# Fitting a nanobody to a GIY-YIG nuclease domain, mutation by mutation

The target is a bacterial protein of the GIY-YIG nuclease family, a group of enzymes that cut DNA. The patch of its surface that matters here is mixed in character. One helix contributes E24, R25, F27, A28 and L31: a negative charge and a positive one, then a greasy stretch. Beside it, a strand running from A47 to Q53 is mostly nonpolar (A47, A48, L49, V50, F51) and turns polar at S52 and Q53. The end of another helix (V80, R81, A82) and the loop residues D22, G83 and Q84 complete the patch. A good partner therefore needs both oily and polar side chains, each in the right place.

Target sequence: MVWCLYVVRTIDRHLYAGVSTDVERRFAEHLRQGPKAARYLRAHQPAALVFSQEIGSRSLALKVEYRFKQLTRPQKERIVRAGQLCFDEESGRIEVPMC

The binder is a nanobody, a single antibody domain that usually grips its target with three loops, CDR1, CDR2 and CDR3. Residues are numbered sequentially along each chain, so the numbers differ from standard antibody schemes.

Starting binder sequence: DVQLVESGGGLVQAGGSLRVSCAASGRTFSILLTGWFRQAPGKEREFVAAITLSGRYTYYADSVKGRFTISRDSAKNTVYLQMNSLKPEDTAVYYCAAARELDLDRVPLEEEYDYWGQGTQVTVSS

The two are predicted to dock like this:
């Protein structure tokens, strides 16, 4: 079971990051705005899925998610535009600058 | 960057079948939706079908529903369009296109597709 990092852009142009083994299902849950939708995305309505990348184990994906959330907005935007992030497979540390 | 290469076009008689393929190479990890458009001589390019990265969601133009099937082989980075019950009106150049953003509620407008192939000719004779 492979965990992915994904990023959603909201209608008001914020970025939300999460992890899932089925990104398209998870994004559909956010779009529906029901009890499965993330609290942040209920306050900031989702507009589009803008990034998805397979990471690995749940533990590694959670580390990468944590590190991604610590990045500056320009760094996050650069990763989204590139469509890929580079990370250390043991620590989850994200390489910046990147591709 | 991303390159899309269509193949499988050709000449087929009305009522026949044909499968066209779109192979993606390069930085393909950024693609979230892949689709097909077609353009007949003297007409505007029109949407045909699209499929999401996971294959869970598919979209079809009304004119091809029930006759065409879009599918993907993720291991080969290849999207297929199976065209059955072909009509002379299906004659066109078929273009593969790919988008980096996905909105599950609608197919992206033609201008929102980031990458385009060179096209493959499909000719359906009467």
């Amino acid at each position: 079971m492979v965990w992915c990092l994904y990023v959603v852009r909201t209608i008001d142009r914020h970025l939300y990051a999460g992890v899932s083994t089925d990104v398209e299902r998870r994004f559909a849950e956010h779009l529906r705005q029901g009890p499965k939708a993330a609290r942040y995305l209920r306050a900031h309505q989702p507009a589009a899925l803008v990034f998805s990348q397979e990471i690995g184990s749940r533990s590694l994906a959670l580390k990468v998610e944590y590190r991604f959330k610590q990045l500056t907005r320009p760094q996050k935007e650069r990763i989204v535009r590139a469509g890929q992030l580079c990370f250390d497979e043991e620590s989850g540390r994200i390489e910046v600058p990147m591709c | 960057d991303v390159q899309l290469v269509e193949s499988g076009g050709g000449l087929v008689q009305a009522g026949g079948s044909l499968r066209v393929s779109c192979a993606a190479s390069g930085r393909t990890f950024s693609i979230l939706l892949t689709g097909w458009f077609r353009q007949a001589p003297g007409k505007e390019r029109e949407f045909v079908a699209a499929i999401t990265l996971s294959g869970r969601y598919t979209y079809y133009a009304d004119s091809v529903k029930g006759r065409f099937t879009i599918s993907r082989d993720s291991a080969k980075n290849t999207v297929y369009l199976q065209m059955n019950s072909l009509k002379p009106e299906d004659t066109a150049v078929y273009y593969c296109a790919a988008a980096r953003e996905l909105d599950l509620d609608r197919v992206p407008l033609e201008e929102e597709y980031d990458y385009w192939g060179q096209g493959t000719q499909v000719t359906v004779s009467s």

Everything below, from the structures to the shifts in binding, was computed; nothing was measured in a laboratory. In each round, one or two mutations were made to the best design so far, called the reference. At the outset, the model could not settle on how the starting binder sits on the target, so its contacts could not be read.

## Round 1: L32->S and Y57->R

L32 sits in CDR1 and Y57 in CDR2. The first mutation replaced an oily side chain with a small polar one, and the second replaced an aromatic ring with a positive charge. What either old residue touched was unknown.

Predicted binding was weaker, and the starting design remained the reference. The new pose was no more dependable, so the contacts offer no explanation. Both changes removed nonpolar surface, which may have cost something, but the two cannot be separated.

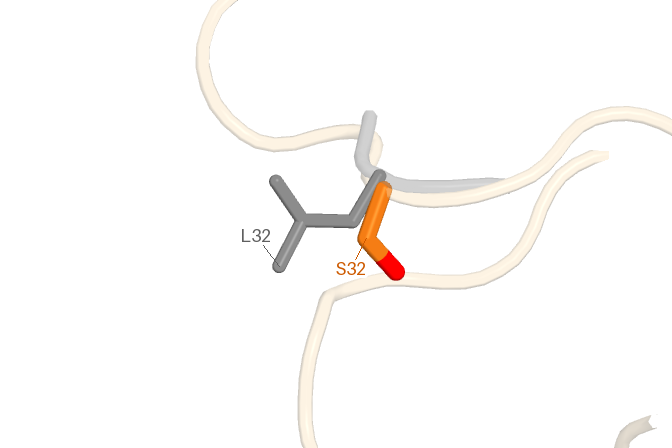
L32->S, with the old side chain in gray and the new one in orange, the old binder laid onto the new pose; no residue of the target, which would be blue, is close enough to be drawn. In every panel, a dashed line is a polar contact in that particular model; a bond that most other predictions lack is treated as absent in the text.

## Round 2: L102->R

L102 lies in CDR3. Here a nonpolar side chain gave way to a long, positively charged one. The old residue's contacts were again unreadable.

The prediction came out weaker, and the reference did not change. R102 had no trustworthy placement either. Perhaps this position prefers an oily group to a charge, but no contact was available to support that.

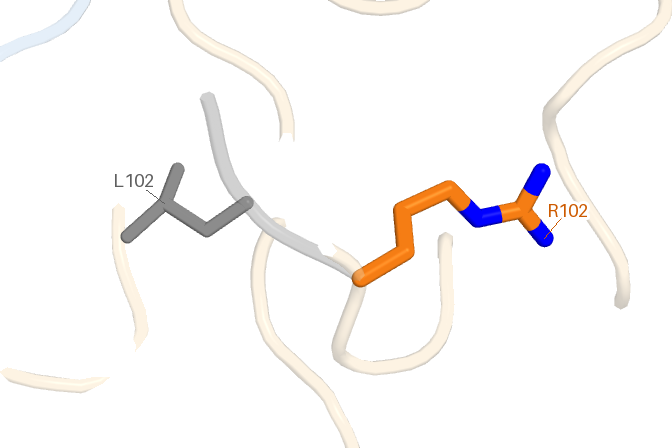
L102->R, with the old binder laid onto the new pose and no target residue close enough to be drawn.

## Round 3: F29->V and R100->E

F29, in CDR1, lost its aromatic ring for a smaller nonpolar side chain. R100, in CDR3, went from positive to negative. Neither had a known partner on the target.

This pair was also predicted to bind more weakly, so the reference stayed put. The pose was still unsettled. Lost aromatic bulk and reversed charge are both possible causes, and nothing here tells them apart.

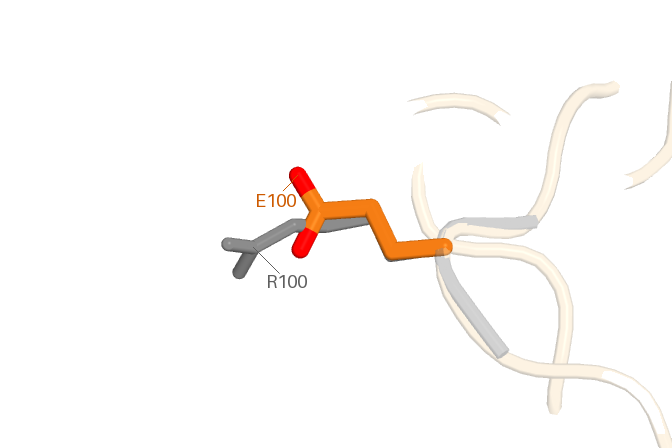
R100->E, with the old binder laid onto the new pose and no target residue close enough to be drawn.

## Round 4: R100->Y

The same CDR3 position was changed alone this time, from a flexible, charged side chain to an aromatic, uncharged one. R100 still had no reliable contacts to lose.

Predicted binding weakened, and the reference was kept. Y100 could not be placed with any assurance. Since the positive charge was the plainest thing lost, it may matter here.

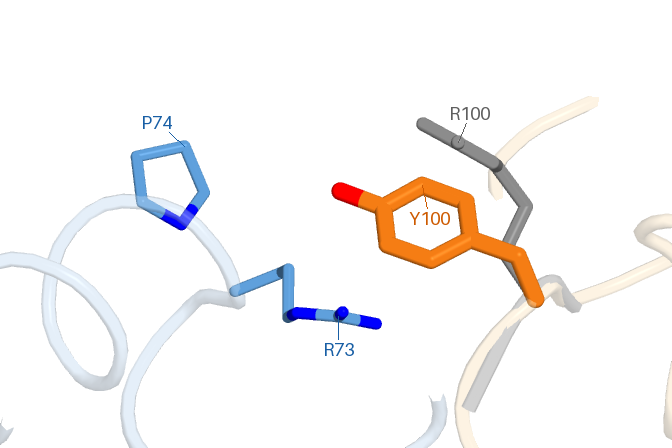
R100->Y, with the old binder laid onto the new pose and target residues R73 and P74 drawn.

## Round 5: F29->Y and L102->F

F29->Y kept the ring in CDR1 and added a polar hydroxyl. L102->F kept CDR3 nonpolar there but made the side chain larger and aromatic. The old contacts of both were unknown.

The result was weaker predicted binding, with no change of reference. Without a dependable pose, the structure does not say whether the added hydroxyl, the added bulk or both were at fault.

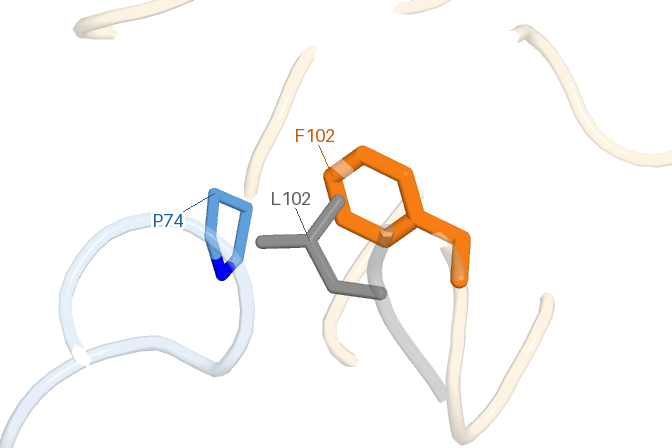
L102->F, with the old binder laid onto the new pose and target residue P74 drawn.

## Round 6: T52->S and R100->K

Both mutations were mild. T52, in CDR2, lost a methyl group but kept its hydroxyl, while R100 in CDR3 became another long, positive residue. Their earlier contacts could not be read.

Even so, the pair was predicted to be weaker than the reference, which stood. The new pose was equally uncertain, and no contact accounts for the drop.

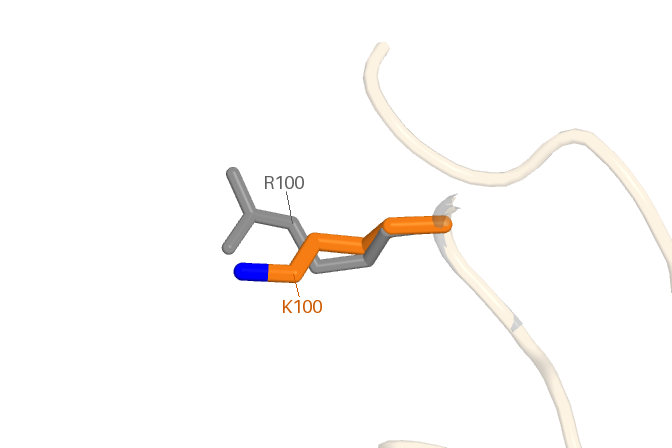
R100->K, with the old binder laid onto the new pose and no target residue close enough to be drawn.

## Round 7: T52->M

T52 was changed again, now by itself, to a longer, nonpolar side chain without a hydroxyl. Its role at the interface was still undefined.

Predicted binding was weaker once more, and the design was not carried forward. M52 had no settled position. Greater size or lost polarity could each be responsible.

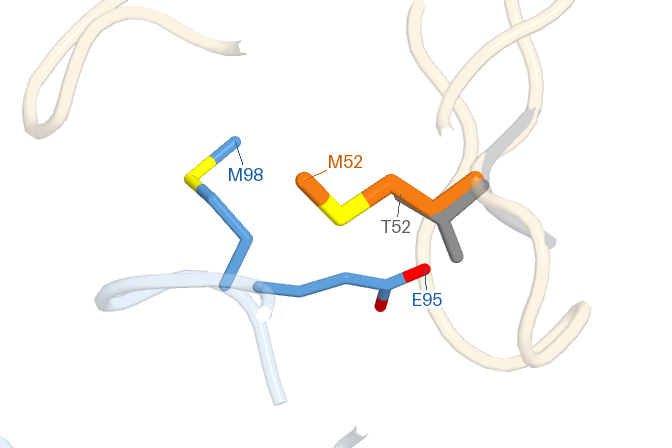
T52->M, with the old binder laid onto the new pose and target residues E95 and M98 drawn.

## Round 8: S30->H

S30 is a small polar residue in CDR1, and histidine is larger and aromatic. As before, the old residue had no readable contacts.

This time the prediction was stronger, and the version with H30 became the reference. The model now placed H30 against the target's G83. The larger side chain may simply have given this loop more to press on that small residue.

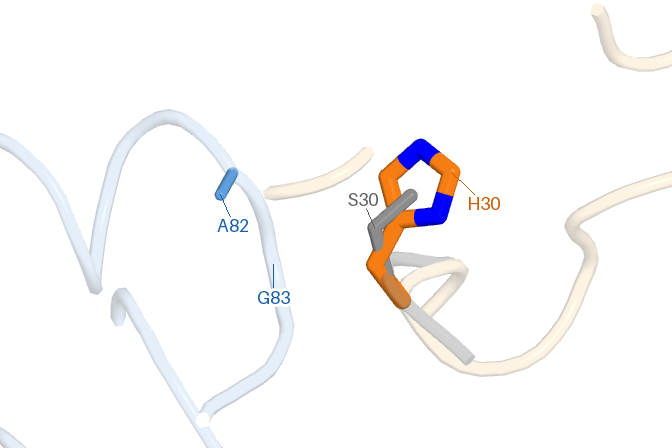
S30->H, with target residues A82 and G83 drawn.

## Round 9: L53->R and D103->N

In the reference, the backbone of L53 in CDR2 hydrogen-bonded to the target's E24, while its oily side chain had no listed contact. D103, in CDR3, only grazed A47.

The pair was predicted to bind much more strongly and became the new reference. R53 kept the backbone bond to E24, and its side chain added hydrogen bonds to both the backbone and the side chain of S52. N103 made slight contact with A47 and A48. A long polar side chain probably suits S52 better than leucine does, though the contribution of D103->N was not isolated.

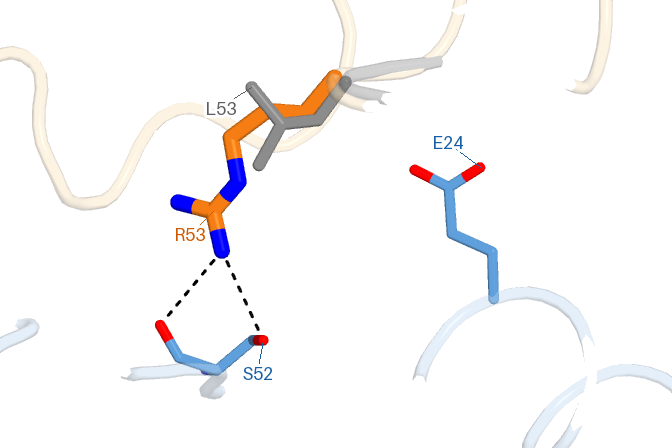
L53->R, with target residues E24 and S52 drawn.

## Round 10: R53->H

This round tested R53 alone. It held E24 through its backbone and S52 through its side chain; histidine is shorter.

Predicted binding was weaker, so R53 stayed in the reference. H53 merely brushed E24, and the bonds to S52 were gone. L102 now rested against E24, which evidently did not make up the difference. The likeliest reason is size: histidine seems too short to replace arginine's contacts.

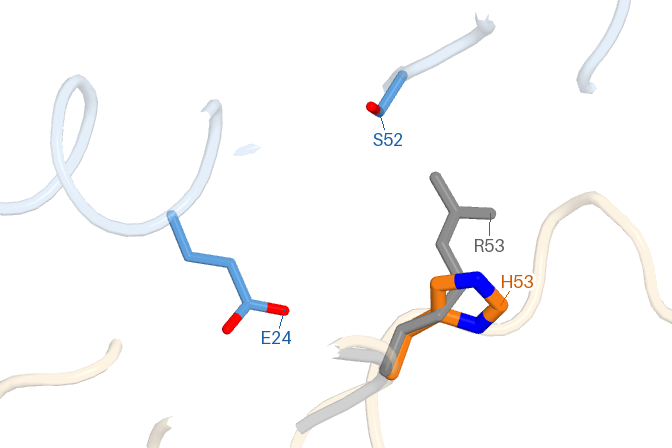
R53->H, with target residues E24 and S52 drawn.

## Round 11: H30->S and D105->G

H30 rested against G83. Changing it to serine restored the residue found in the starting binder. D105, in CDR3, had no lasting contact with the target, and glycine removed its side chain and negative charge.

The double mutant was predicted to be stronger and became the reference. S30 touched G83 only lightly, and G105 lightly met L31. These small contacts do not explain the gain, and neither mutation can be given the credit.

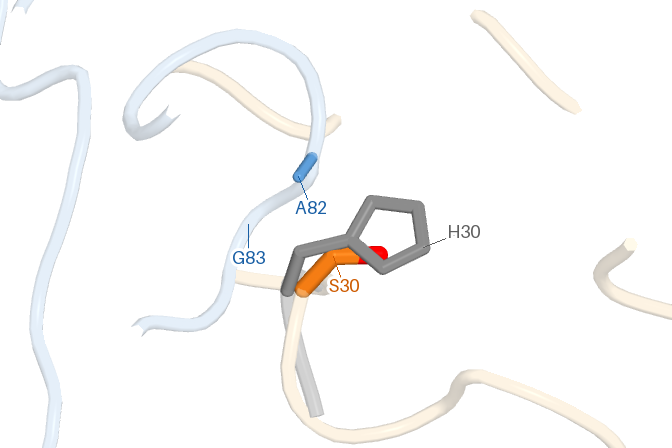
H30->S, with target residues A82 and G83 drawn.

## Round 12: L32->I and R53->K

L32 sat against the target's L49 and V50. R53 still bonded to E24 through its backbone and to S52 through its side chain. Both replacements kept the general character of the original, one nonpolar and one positive.

The prediction was nevertheless much weaker, and the reference was unchanged. I32 covered L49, V50 and F51, but K53 kept only a side-chain bond to the backbone of S52. Y57 gained a bond to D22 and E101 met A48, while bonds from R27 to A82, S54 to E24 and R100 to V80 disappeared. Lysine has fewer hydrogen-bonding groups than arginine, a probable part of the loss, though the two mutations came together.

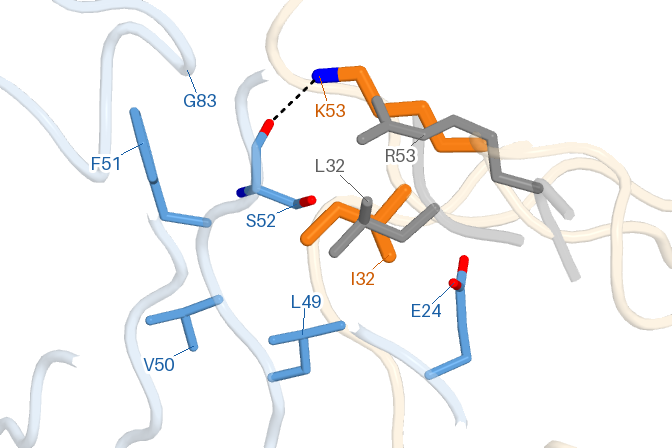
L32->I and R53->K, with target residues E24, L49, V50, F51, S52 and G83 drawn.

## Round 13: S54->G and P108->G

S54, in CDR2, hydrogen-bonded to E24 through both its backbone and its side chain. P108, in CDR3, had no steady contact. Each became glycine, which has no side chain to offer.

Predicted binding was stronger, and both glycines entered the reference. G54 kept its backbone bond to E24, and G108 stayed clear of the target. Nearby, R56 gained a backbone bond to E24 and lay against E24 and R25, while R100 lost its bond to the backbone of V80. The opposite charges of R56 and E24 may have helped, but the effects of the two glycines remain entangled.

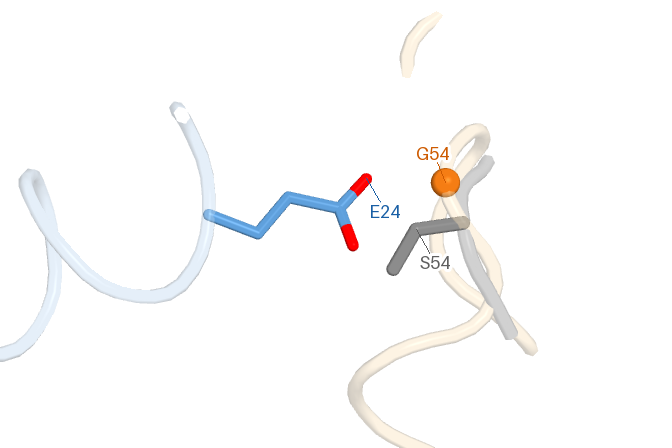
S54->G, with target residue E24 drawn.

## Round 14: R100->K

In this reference, the side chain of R100 hydrogen-bonded to the backbone of the target's R81. Lysine is also long and positive.

Predicted binding was essentially unchanged, and R100 was retained. K100 made the same bond to the backbone of R81. Similar length and charge probably explain why the swap made so little difference.

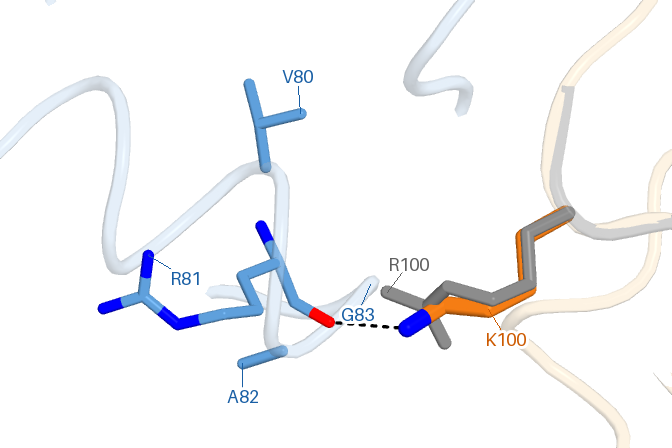
R100->K, with target residues V80, R81, A82 and G83 drawn.

## Round 15: L32->R and R100->N

L32 covered L49 and V50, and R100 still held the backbone of R81. The first mutation put a charge among nonpolar neighbors, and the second shortened the side chain and removed its charge.

The pair was predicted to be much weaker and was not carried forward. R32 lay against L49 and F51 and even hydrogen-bonded to S52, through both its backbone and its side chain. N100 only skimmed L49. New hydrogen bonds evidently did not rescue the design; a charge beside oily residues and the lost bond to R81 are both plausible costs.

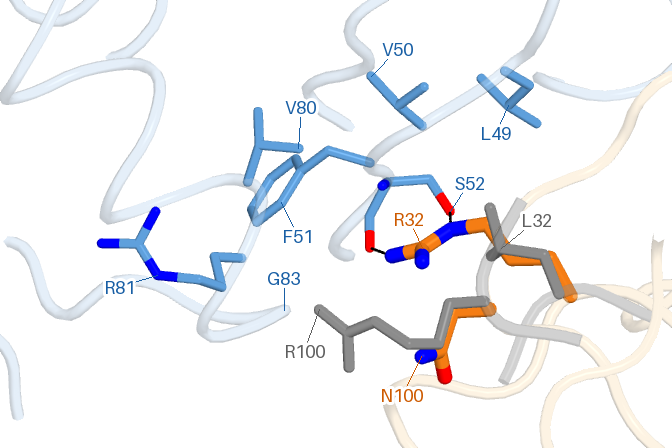
L32->R and R100->N, with target residues L49, V50, F51, S52, V80, R81 and G83 drawn.

## Round 16: R100->E

The last change again began from R100 bonded to the backbone of R81, and replaced it with a shorter, negative side chain.

Predicted binding was weaker, leaving the reference as it was. E100 made only faint contact with L49 and V50. R27 picked up a bond to the backbone of R81, but that did not restore what was lost. Glutamate's shorter length and opposite charge probably both count against it.

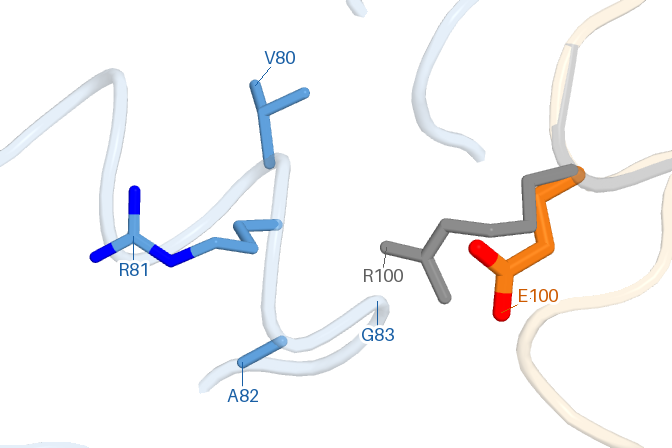
R100->E, with target residues V80, R81, A82 and G83 drawn.

## The final design

The best design was the one from round 13. It differs from the starting binder by L53->R, D103->N, D105->G, S54->G and P108->G, and has the original S30. Its predicted binding is much stronger than the starting binder's, and the model places it with confidence.

Final binder sequence: DVQLVESGGGLVQAGGSLRVSCAASGRTFSILLTGWFRQAPGKEREFVAAITRGGRYTYYADSVKGRFTISRDSAKNTVYLQMNSLKPEDTAVYYCAAARELNLGRVGLEEEYDYWGQGTQVTVSS

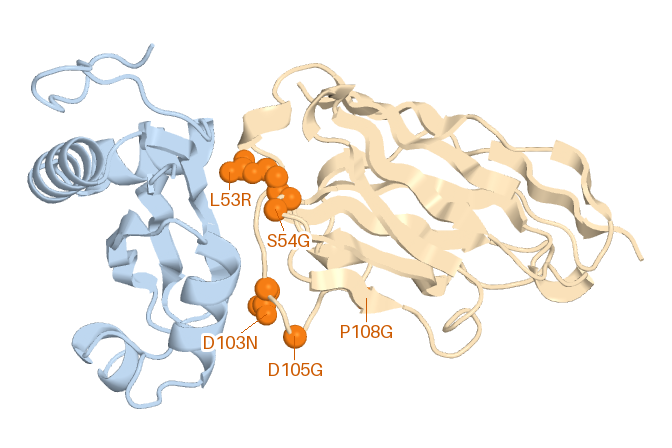
The whole final complex, with the target in pale blue, the binder in pale orange and the side chains that differ from the start shown as orange spheres.

## What this target wants from a binder

The predictions favor a CDR2 that gathers around E24. The backbones of R53, G54, R56 and the neighboring G55 all bond to it, T52 adds a side-chain bond, and Y57 rests against E24 and A28. Position 53 wants arginine, whose side chain also holds S52; histidine was weaker alone, and lysine failed in company. R56 pairs its charge with D22. At position 52, methionine was weaker alone, so a small side chain with a hydroxyl looks safer.

The nonpolar surface calls for oily side chains. L32 covers L49 and V50, L102 meets F27 and L49, and L104 reaches F27, A28 and L31. Serine, isoleucine and arginine at position 32 all appeared in weaker designs, but always beside another mutation. At position 102, arginine was weaker by itself. F29 sits against G83 and Q84, and its replacements were tested only in pairs.

Position 100 favors a long, positive side chain that can reach the backbone of R81. Lysine matched arginine in the later reference, whereas tyrosine and glutamate were weaker alone. N103 bonds to the backbone of A47, but its benefit was never separated from that of R53. The glycines at 54, 105 and 108 are likewise unproven one by one, and position 30 is unresolved, since histidine and serine each arrived in a stronger design. What to avoid is clearer: short or negative side chains at 100, a shortened side chain at 53, and, more tentatively, polar or charged groups where leucine meets the oily strand.